Designing an antibody Fv against a DUF1971 protein

A proline that follows two consecutive cysteines, just where a loop enters a helix, marks this site on a DUF1971 domain-containing protein from Endozoicomonas. The sequence may represent one domain of the protein.

Target: MNTLPEHVSAYKKTKLFTSECCPAAFIKEHSTAEGVWGVLHITKGGLVFCDDETGEDTSLTEGEQAVIAPAMRHHLKLEGYAEFFVEFYR

Starting design: VH: QVQLVQSGAEVKKPGASVKVSCKASGYTFTDYSINWVRQATGQGLEWMGGMNPSNGGAGYAQKFQGRVTMTTNTAISTAYMELSSLRSEDTAVYYCVRENYPIGDIDGGAGFDPWGQGTLVTVSS VL: QSVLTQPPSASGTPGQRVTISCSGSSSNIRGNDVSWYQQLPGTAPKLLIYSNNKRPSGVPDRFSGSKSGTSASLAIGGLQSEDEADYYCAAEDLSRNLDTVFGGGTRLTVL

Folding the sequences together gives this model.
């Protein structure tokens, strides 16, 4: 389970995406740049956060979040309706 | 009205640093992110980075990582961009730009409005 | 090399409709909003279109934007001589942690 360091600050966030209208990059394995953390926020429904480094999958529902460490390879599985956004920290 | 007014032109030698200022007026400075974009003569636009003045968080384009620092002084509604280790290819007009939607608005649009008037930085020996 | 691809030039005569294309990818245009900028000679760029198809106050309705798949388009109807300028598209790119990426620009000539 990743946690944000206390010294990073949010500097940008995505618009709200839905499981029906989101960039394909979220479904494909990808990573953040070196030194950039992400926080995935689920605002409605649910999805599965897939850690491509460990193979562990975590189900997330409304109000839950996942921390994406720098350069961490990951992807989302969108098996039902979800609304979500990502907030970037450094 | 909403304005961004930048500091004047600079002439620098290779290896030096430059710090361009951008004074905002006509809106609540900490409600909107500031970005920096440059344009070499006869060339296109190049995004350098952006920052959130409410918390000081900043993100930089990979090309400038390690050479650029973006800061603010919120008491005077002013943003700064400092570029170090200057080379001749850094000769460009540097613009500050405001994102056209408030920080935290996840339903907002995407765009830069307004733009500062630009600051010419010339790097020559 | 710009991340978004625009034709380097376009032309038209007064009164015509001209379109300028902007080609991107699944990491930028497909999922993220497109903006367009007009740059008159010797001036700073000015926001022309945001959120794919919205006009800020003061931009005439003969300017319109659209997007389909990984491409966006700026249309200029009723072309006027003062529309002669450089035009840039832009979008955020998820593979670059939402860095803004620009097209290479299109120089529009009004004949």
């Amino acid at each position: 389970m990743n946690t944000l360091p206390e010294h990073v600050s949010a500097y940008k966030k995505t618009k709200l995406f839905t499981s029906e209208c989101c960039p394909a990059a979220f479904i494909k394995e990808h990573s953040t740049a070196e030194g950039v953390w992400g926080v995935l926020h689920i605002t409605k429904g649910g999805l599965v956060f897939c850690d491509d480094e460990t193979g562990e999958d975590t189900s997330l529902t409304e109000g839950e979040q996942a921390v994406i460490a720098p350069a961490m390879r990951h992807h989302l599985k969108l098996e039902g309706y979800a609304e979500f956004f990502v907030e970037f920290y450094r | 009205q909403v304005q961004l007014v930048q500091s004047g032109a600079e002439v620098k030698k290779p290896g030096a640093s430059v710090k361009v200022s951008c004074k905002a007026s006509g809106y609540t400075f900490t409600d909107y992110s500031i970005n920096w974009v440059r344009q070499a003569t006869g060339q296109g636009l190049e995004w350098m980075g952006g920052m959130n003045p409410s918390n000081g968080g900043a993100g930089y384009a990979q090309k400038f990582q390690g050479r650029v620092t973006m800061t603010t002084n919120t008491a005077i509604s002013t943003a700064y961009m400092e570029l170090s280790s200057l080379r001749s290819e850094d000769t460009a007009v540097y613009y500050c730009v405001r994102e056209n939607y408030p920080i935290g608005d996840i339903d907002g649009g995407a765009g830069f409005d307004p733009w500062g008037q630009g600051t010419l930085v010339t790097v020559s020996s | 090399q710009s991340v978004l691809t625009q034709p380097p030039s376009a032309s038209g005569t007064p009164g015509q409709r001209v379109t300028i294309s902007c080609s991107g990818s699944s990491s930028n245009i497909r999922g993220n909003d497109v903006s367009w900028y007009q740059q008159l000679p010797g001036t700073a760029p000015k926001l022309l279109i945001y959120s794919n198809n919205k006009r800020p106050s003061g931009v005439p309705d003969r300017f319109s934007g659209s997007k389909s798949g990984t491409s966006a388009s700026l249309a200029i109807g009723g072309l006027q001589s003062e529309d002669e300028a450089d035009y840039y598209c832009a979008a955020e790119d998820l593979s670059r942690n939402l860095d803004t990426v620009f097209g290479g620009g299109t120089r529009l000539t009004v004949l």

All structures and binding outcomes here are computed, and none has been tested by experiment. Binder residues are labelled VH or VL and numbered sequentially along each chain; unlabelled residues are the target's. Each variant is built on the running best and compared with it, beginning with the starting design, which the model cannot place reliably on the target.

1. Q: What does VL N97->D do in CDR-L3, where the asparagine has no established contacts? A: Computed binding goes down, and the starting design stays. The mutation adds a negative charge with little change in shape, but the complex remains too uncertain to explain the loss.

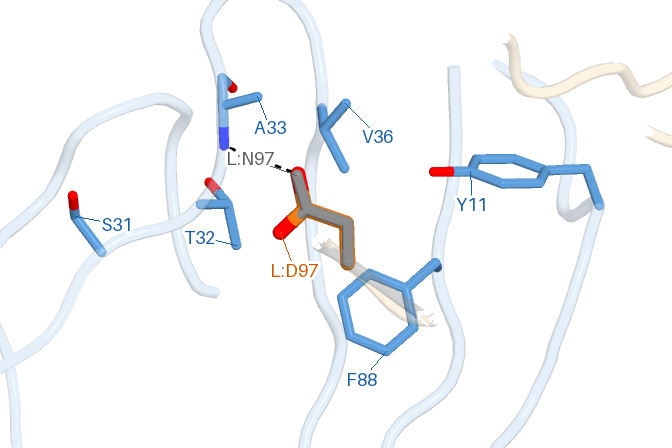
VL N97->D near target T32, A33, V36 and F88, with the old side chain gray, the new one orange and target residues blue. These views use one predicted model apiece and draw its polar contacts as dashes; a bond that most other predictions lack is treated as absent in the text.

2. Q: How does VH D105->G fare in CDR-H3, where the aspartate's contacts are also unknown? A: It is a predicted loss and is dropped. Glycine removes a charge and loosens the backbone, but no dependable binding geometry emerges to show whether either matters.

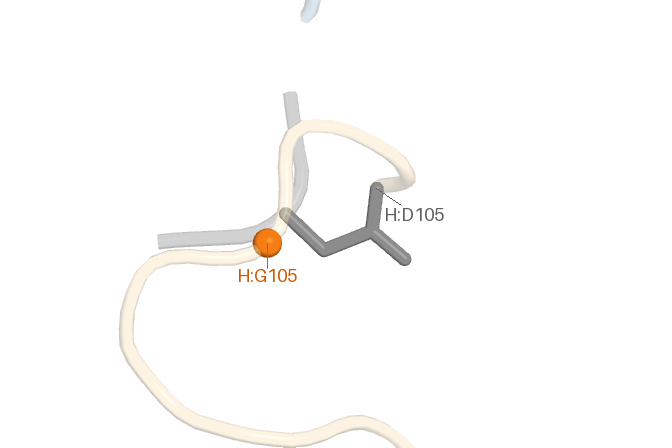
VH D105->G, with no target residue close enough to be drawn.

3. Q: What follows from VH Y101->K / VL S26->G / VL R30->Q / VL N97->D, at positions in CDR-H3, CDR-L1 and CDR-L3 with no known contacts? A: The variant is far more likely to bind, by the model, and becomes the running best with all four mutations. VL Q30 hydrogen-bonds to the backbone of C22 and A24 and rests against P23, while VL G26 grazes P23, A24 and A25. VL D97 lies against T32, V36 and F88 and hydrogen-bonds to the A33 backbone. VH K101 has no consistent partner. The two backbone-binding side chains plausibly fix the orientation, but no single mutation can be credited, and VL N97->D alone was a loss.

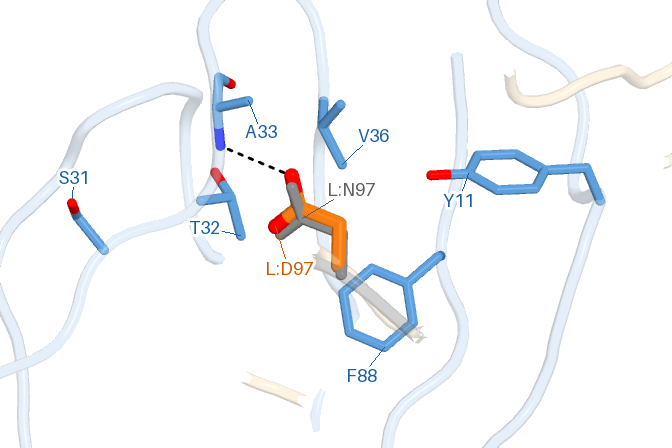
VL N97->D beside target Y11, S31, T32, A33, V36 and F88.

4. Q: What about VH G104->R / VL D33->N / VL L94->F / VL D97->N? VH G104 brushes K13, VL D33 forms a salt bridge with K15, VL L94 contacts P23 and F26, and VL D97 bonds to the A33 backbone. A: This comes out far behind in the prediction and is discarded. The model can no longer place the Fv reliably. Removing two negative charges and adding a positive one probably suits this lysine-rich surface poorly, though the bulky phenylalanine could also contribute.

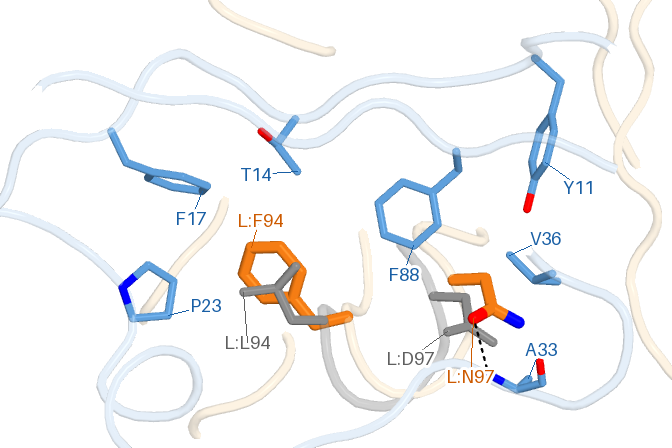
VL D97->N / VL L94->F with target Y11, F17, P23, A33, V36 and F88.

5. Q: VH G59 in CDR-H2 lightly touches Y11 and R90. What is the effect of VH G59->Q? A: Computed binding falls, so the glycine stays. Glutamine settles against Y11, and VL L94 gains contact with F88. These added contacts do not explain the loss.

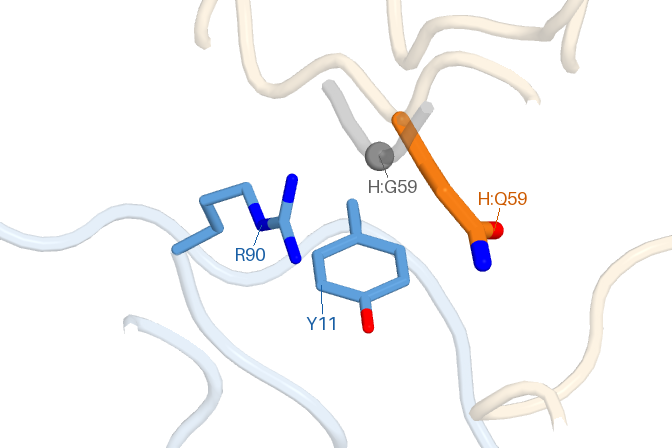
VH G59->Q near target Y11 and R90.

6. Q: How does VL L98->K compare, given that this CDR-L3 leucine lies against K12, K13, T14 and F88? A: It is a large predicted loss and is not kept. The complex loses its well-defined arrangement, plausibly because the new positive charge is repelled by K12 and K13.

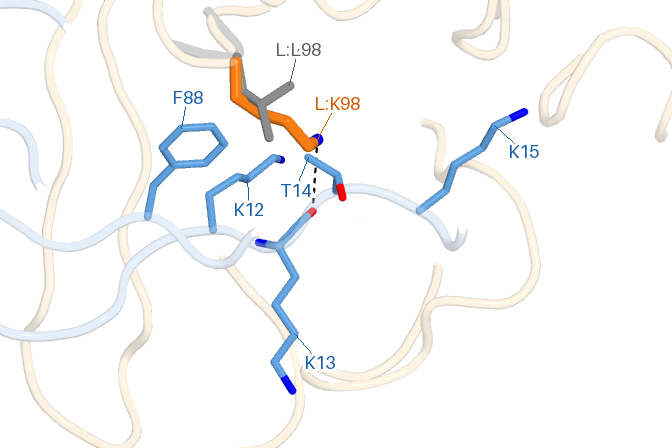
VL L98->K among target K12, K13, T14, K15 and F88.

7. Q: What happens with VL S95->N, where the CDR-L3 serine only skims H30? A: The prediction is about level, and the running best stands. Asparagine skims both A25 and H30, and VL D97 adds contact with A33. The position seems peripheral enough to accept either small polar residue.

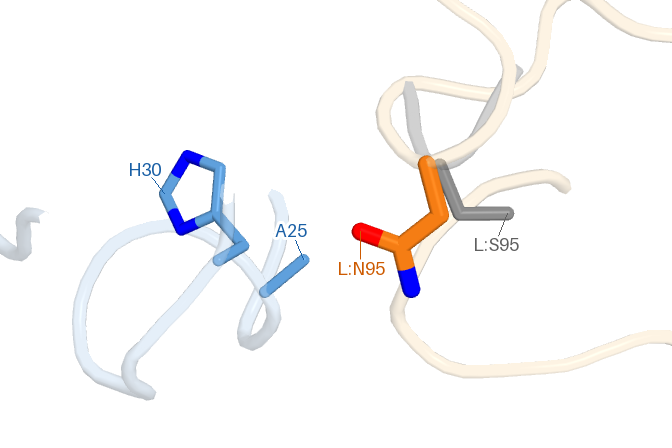
VL S95->N near target A25 and H30.

8. Q: VH G57 in CDR-H2 grazes S9, A10 and Y11. What does VH G57->H bring? A: The variant is much less likely to bind, by the model, and is set aside. Histidine contacts and hydrogen-bonds to S9, and VL D97 gains contact with A33. However, VL Q30 loses both backbone bonds and its contact with P23. The ring may shift the whole Fv, buying a local bond at the cost of a distant anchor.

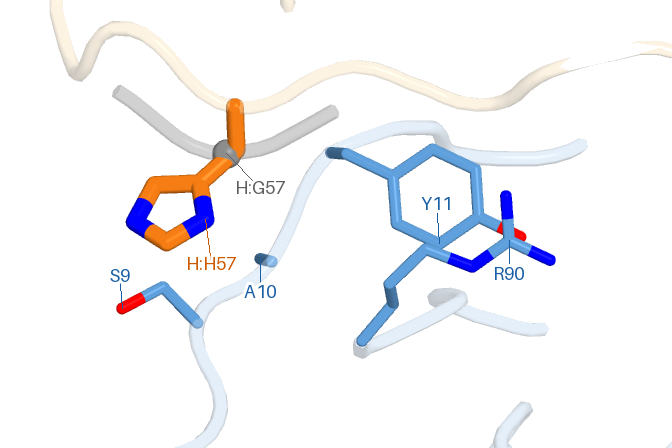
VH G57->H beside target S9, A10, Y11 and R90.

9. Q: Where does VH A58->V / VH I106->T / VL D33->G / VL D97->E land? VH A58 brushes Y11 and R90. VH I106 in CDR-H3 nestles against K13, K15, L16 and F85, with a backbone-to-backbone bond to L16. VL D33 pairs with K15, and VL D97 bonds to A33. A: Computed binding drops sharply, and nothing carries forward. No reliable complex remains. Reduced hydrophobic surface, a deleted salt bridge and a longer acidic side chain are all possible causes that cannot be separated here.

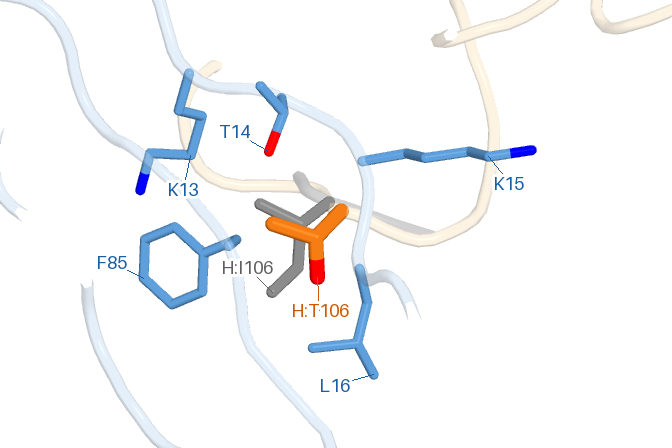
VH I106->T with target K13, T14, K15, L16 and F85.

10. Q: What comes of VL L94->I, where the CDR-L3 leucine sits against P23 and F26? A: This is a predicted gain, and the isoleucine enters the running best. It keeps both contacts and also reaches F88. Isoleucine is similarly hydrophobic but branches closer to the backbone, a shape that may fit better among these rings.

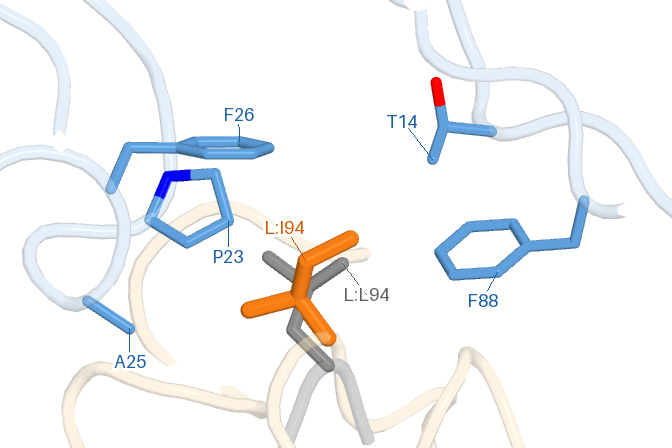
VL L94->I among target P23, A25, F26 and F88.

11. Q: VL Q30 in CDR-L1 contacts P23 and A24 and bonds to the backbone of C22 and A24. How does VL Q30->V fare? A: It falls far behind in the prediction, so glutamine stays. Valine only grazes C22 and P23, and VL G26 loses a backbone bond with A25. A short nonpolar side chain cannot replace the amide's hydrogen bonds, which probably hold this loop against the target.

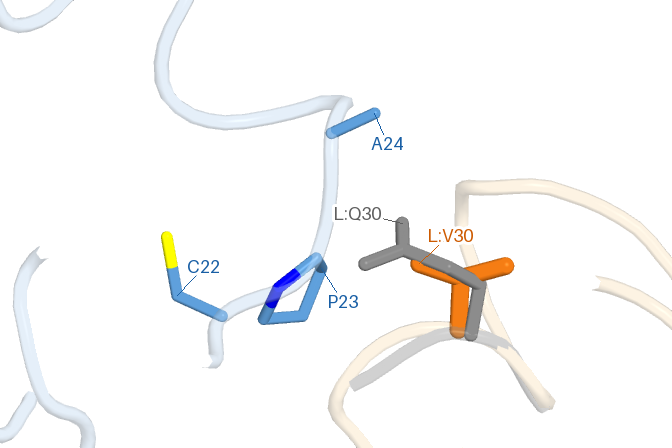
VL Q30->V beside target C22, P23 and A24.

12. Q: What is the result of VL D97->I, where aspartate lies against T32, V36 and F88 and bonds to the A33 backbone? A: The model predicts a large loss, and aspartate is retained. Isoleucine contacts T32, A33 and F88 but cannot make that hydrogen bond, and VH Q65 loses its bond to R90. Despite the hydrophobic neighbours, this spot appears to need a polar partner for the backbone.

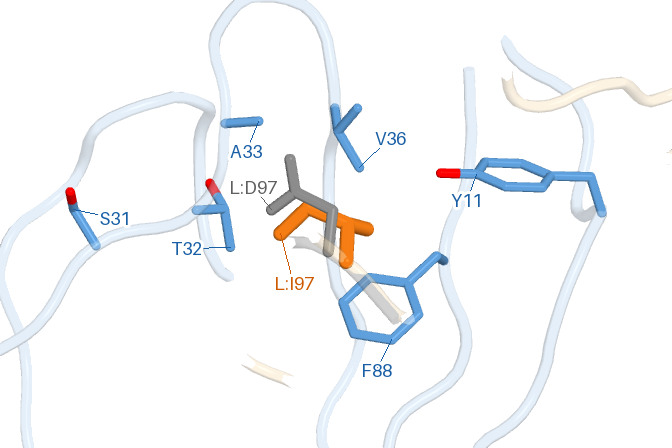
VL D97->I near target T32, A33, V36 and F88.

13. Q: What does VH G59->Y do to a position in light contact with Y11 and R90? A: The variant is less likely to bind, by the model, and is dropped. Tyrosine lies against Y11 and K12, while VL L98 loses contact with K13. Since glutamine also lost ground, there may be little room for a large side chain.

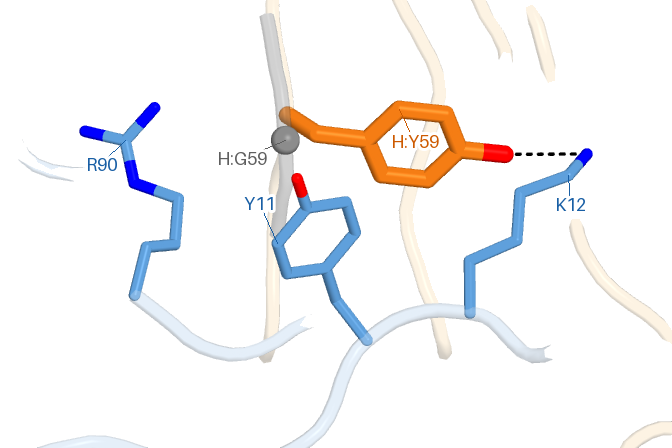
VH G59->Y near target Y11, K12 and R90.

14. Q: VL L98 contacts K12, K13, T14 and F88, and its backbone hydrogen-bonds to K12. What follows from VL L98->G? A: Computed binding goes up greatly, making this the running best. Glycine only brushes K12 and F88, and VL I94 loses its F88 contact, so the contacts alone do not explain the gain. Glycine may relieve crowding or let CDR-L3 bend more comfortably, without adding the positive charge that lysine did.

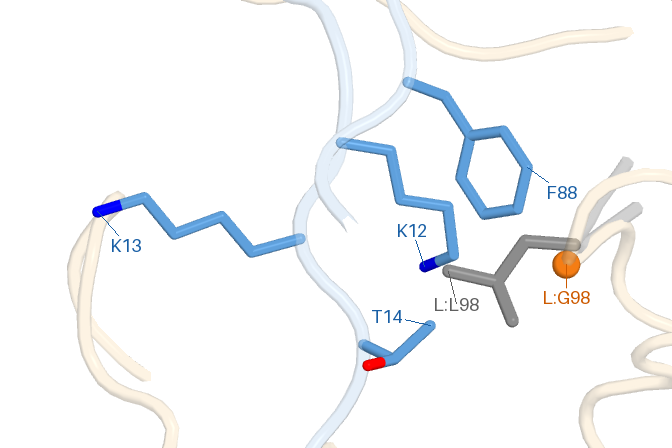
VL L98->G with target K12, K13, T14 and F88.

15. Q: How does VL N32->A compare, when this CDR-L1 asparagine rests on F17? A: It comes out behind in the prediction and is not adopted. Alanine merely skims K15 and P23, and VL Q30 loses contact with P23, although VL I94 regains F88. Alanine is probably too short to cover the F17 ring.

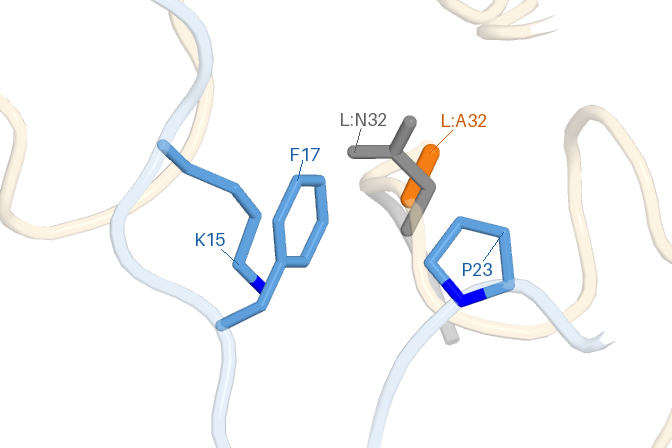
VL N32->A near target K15, F17 and P23.

16. Q: What about VH G57->S / VH A58->R / VH G109->V / VL E92->D? VH G57 grazes S9, A10 and Y11, VH A58 grazes Y11 and R90, and VH G109 grazes K15. VL E92 forms a salt bridge with K12. A: The predicted loss is large, and the running best is unchanged. The Fv has no dependable placement. Enlarging three small residues may crowd the interface, and aspartate may fall short of K12, but neither effect is isolated.

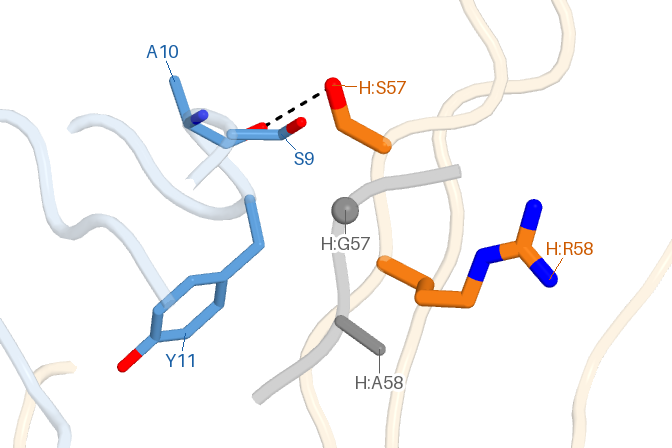
VH G57->S / VH A58->R beside target S9, A10 and Y11.

17. Q: How does VH I106->L / VH G109->A / VL I94->G / VL D97->G fare? VH I106 contacts K13, K15, L16 and F85, and VH G109 skims K15. VL I94 touches F17, P23 and F26, and VL D97 bonds to A33. A: Computed binding goes down steeply, and the variant is discarded. VH L106 keeps all but the K15 contact, while VH A109 has no steady partner. VL G94 only brushes F88, and the VL G97 backbone bonds to Y11. VH E99 gains a salt bridge with K12, but VL G26 loses its bonds to A24 and A25, and VL Q30 its bond to C22. Stripping two CDR-L3 side chains plausibly unseats VL, though the blame cannot be assigned individually.

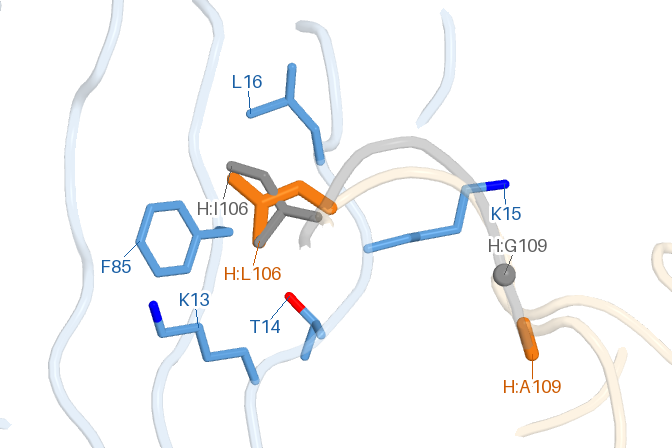
VH I106->L / VH G109->A with target K13, K15, L16 and F85.

The overall best is variant 14, carrying VH Y101->K / VL S26->G / VL R30->Q / VL L94->I / VL N97->D / VL L98->G. It is far more likely to bind than the starting design, by the model, and its interface is predicted with confidence.

Final design: VH: QVQLVQSGAEVKKPGASVKVSCKASGYTFTDYSINWVRQATGQGLEWMGGMNPSNGGAGYAQKFQGRVTMTTNTAISTAYMELSSLRSEDTAVYYCVRENKPIGDIDGGAGFDPWGQGTLVTVSS VL: QSVLTQPPSASGTPGQRVTISCSGSGSNIQGNDVSWYQQLPGTAPKLLIYSNNKRPSGVPDRFSGSKSGTSASLAIGGLQSEDEADYYCAAEDISRDGDTVFGGGTRLTVL

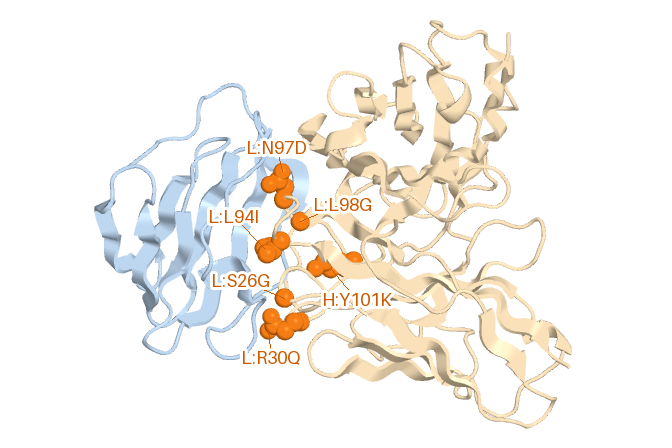
The whole final complex, with the target pale blue, the binder pale orange and side chains that differ from the start as orange spheres.

The predictions favor a binder that hydrogen-bonds to this target's exposed backbone. The clearest cases are glutamine at VL 30, reaching C22 and A24, and aspartate at VL 97, reaching A33 once the other mutations of variant 3 are present. VL G26 adds backbone bonds to A24 and A25, and VH N55 bonds to the A10 backbone.

They also favor isoleucine at VL 94 against F17, P23 and F26, asparagine over alanine at VL 32, and glycine at VL 98. VH I106 supplies a hydrophobic side chain by L16 and F85, while the acidic VL D33 and VL E92 pair with K15 and K12. Those three were changed only in combinations, so their individual worth is less certain.

The predictions weigh against nonpolar replacements at VL 30 and VL 97, positive charge at VL 98 beside the target's lysines, and bulky side chains at VH 57 and VH 59, even when these add contacts.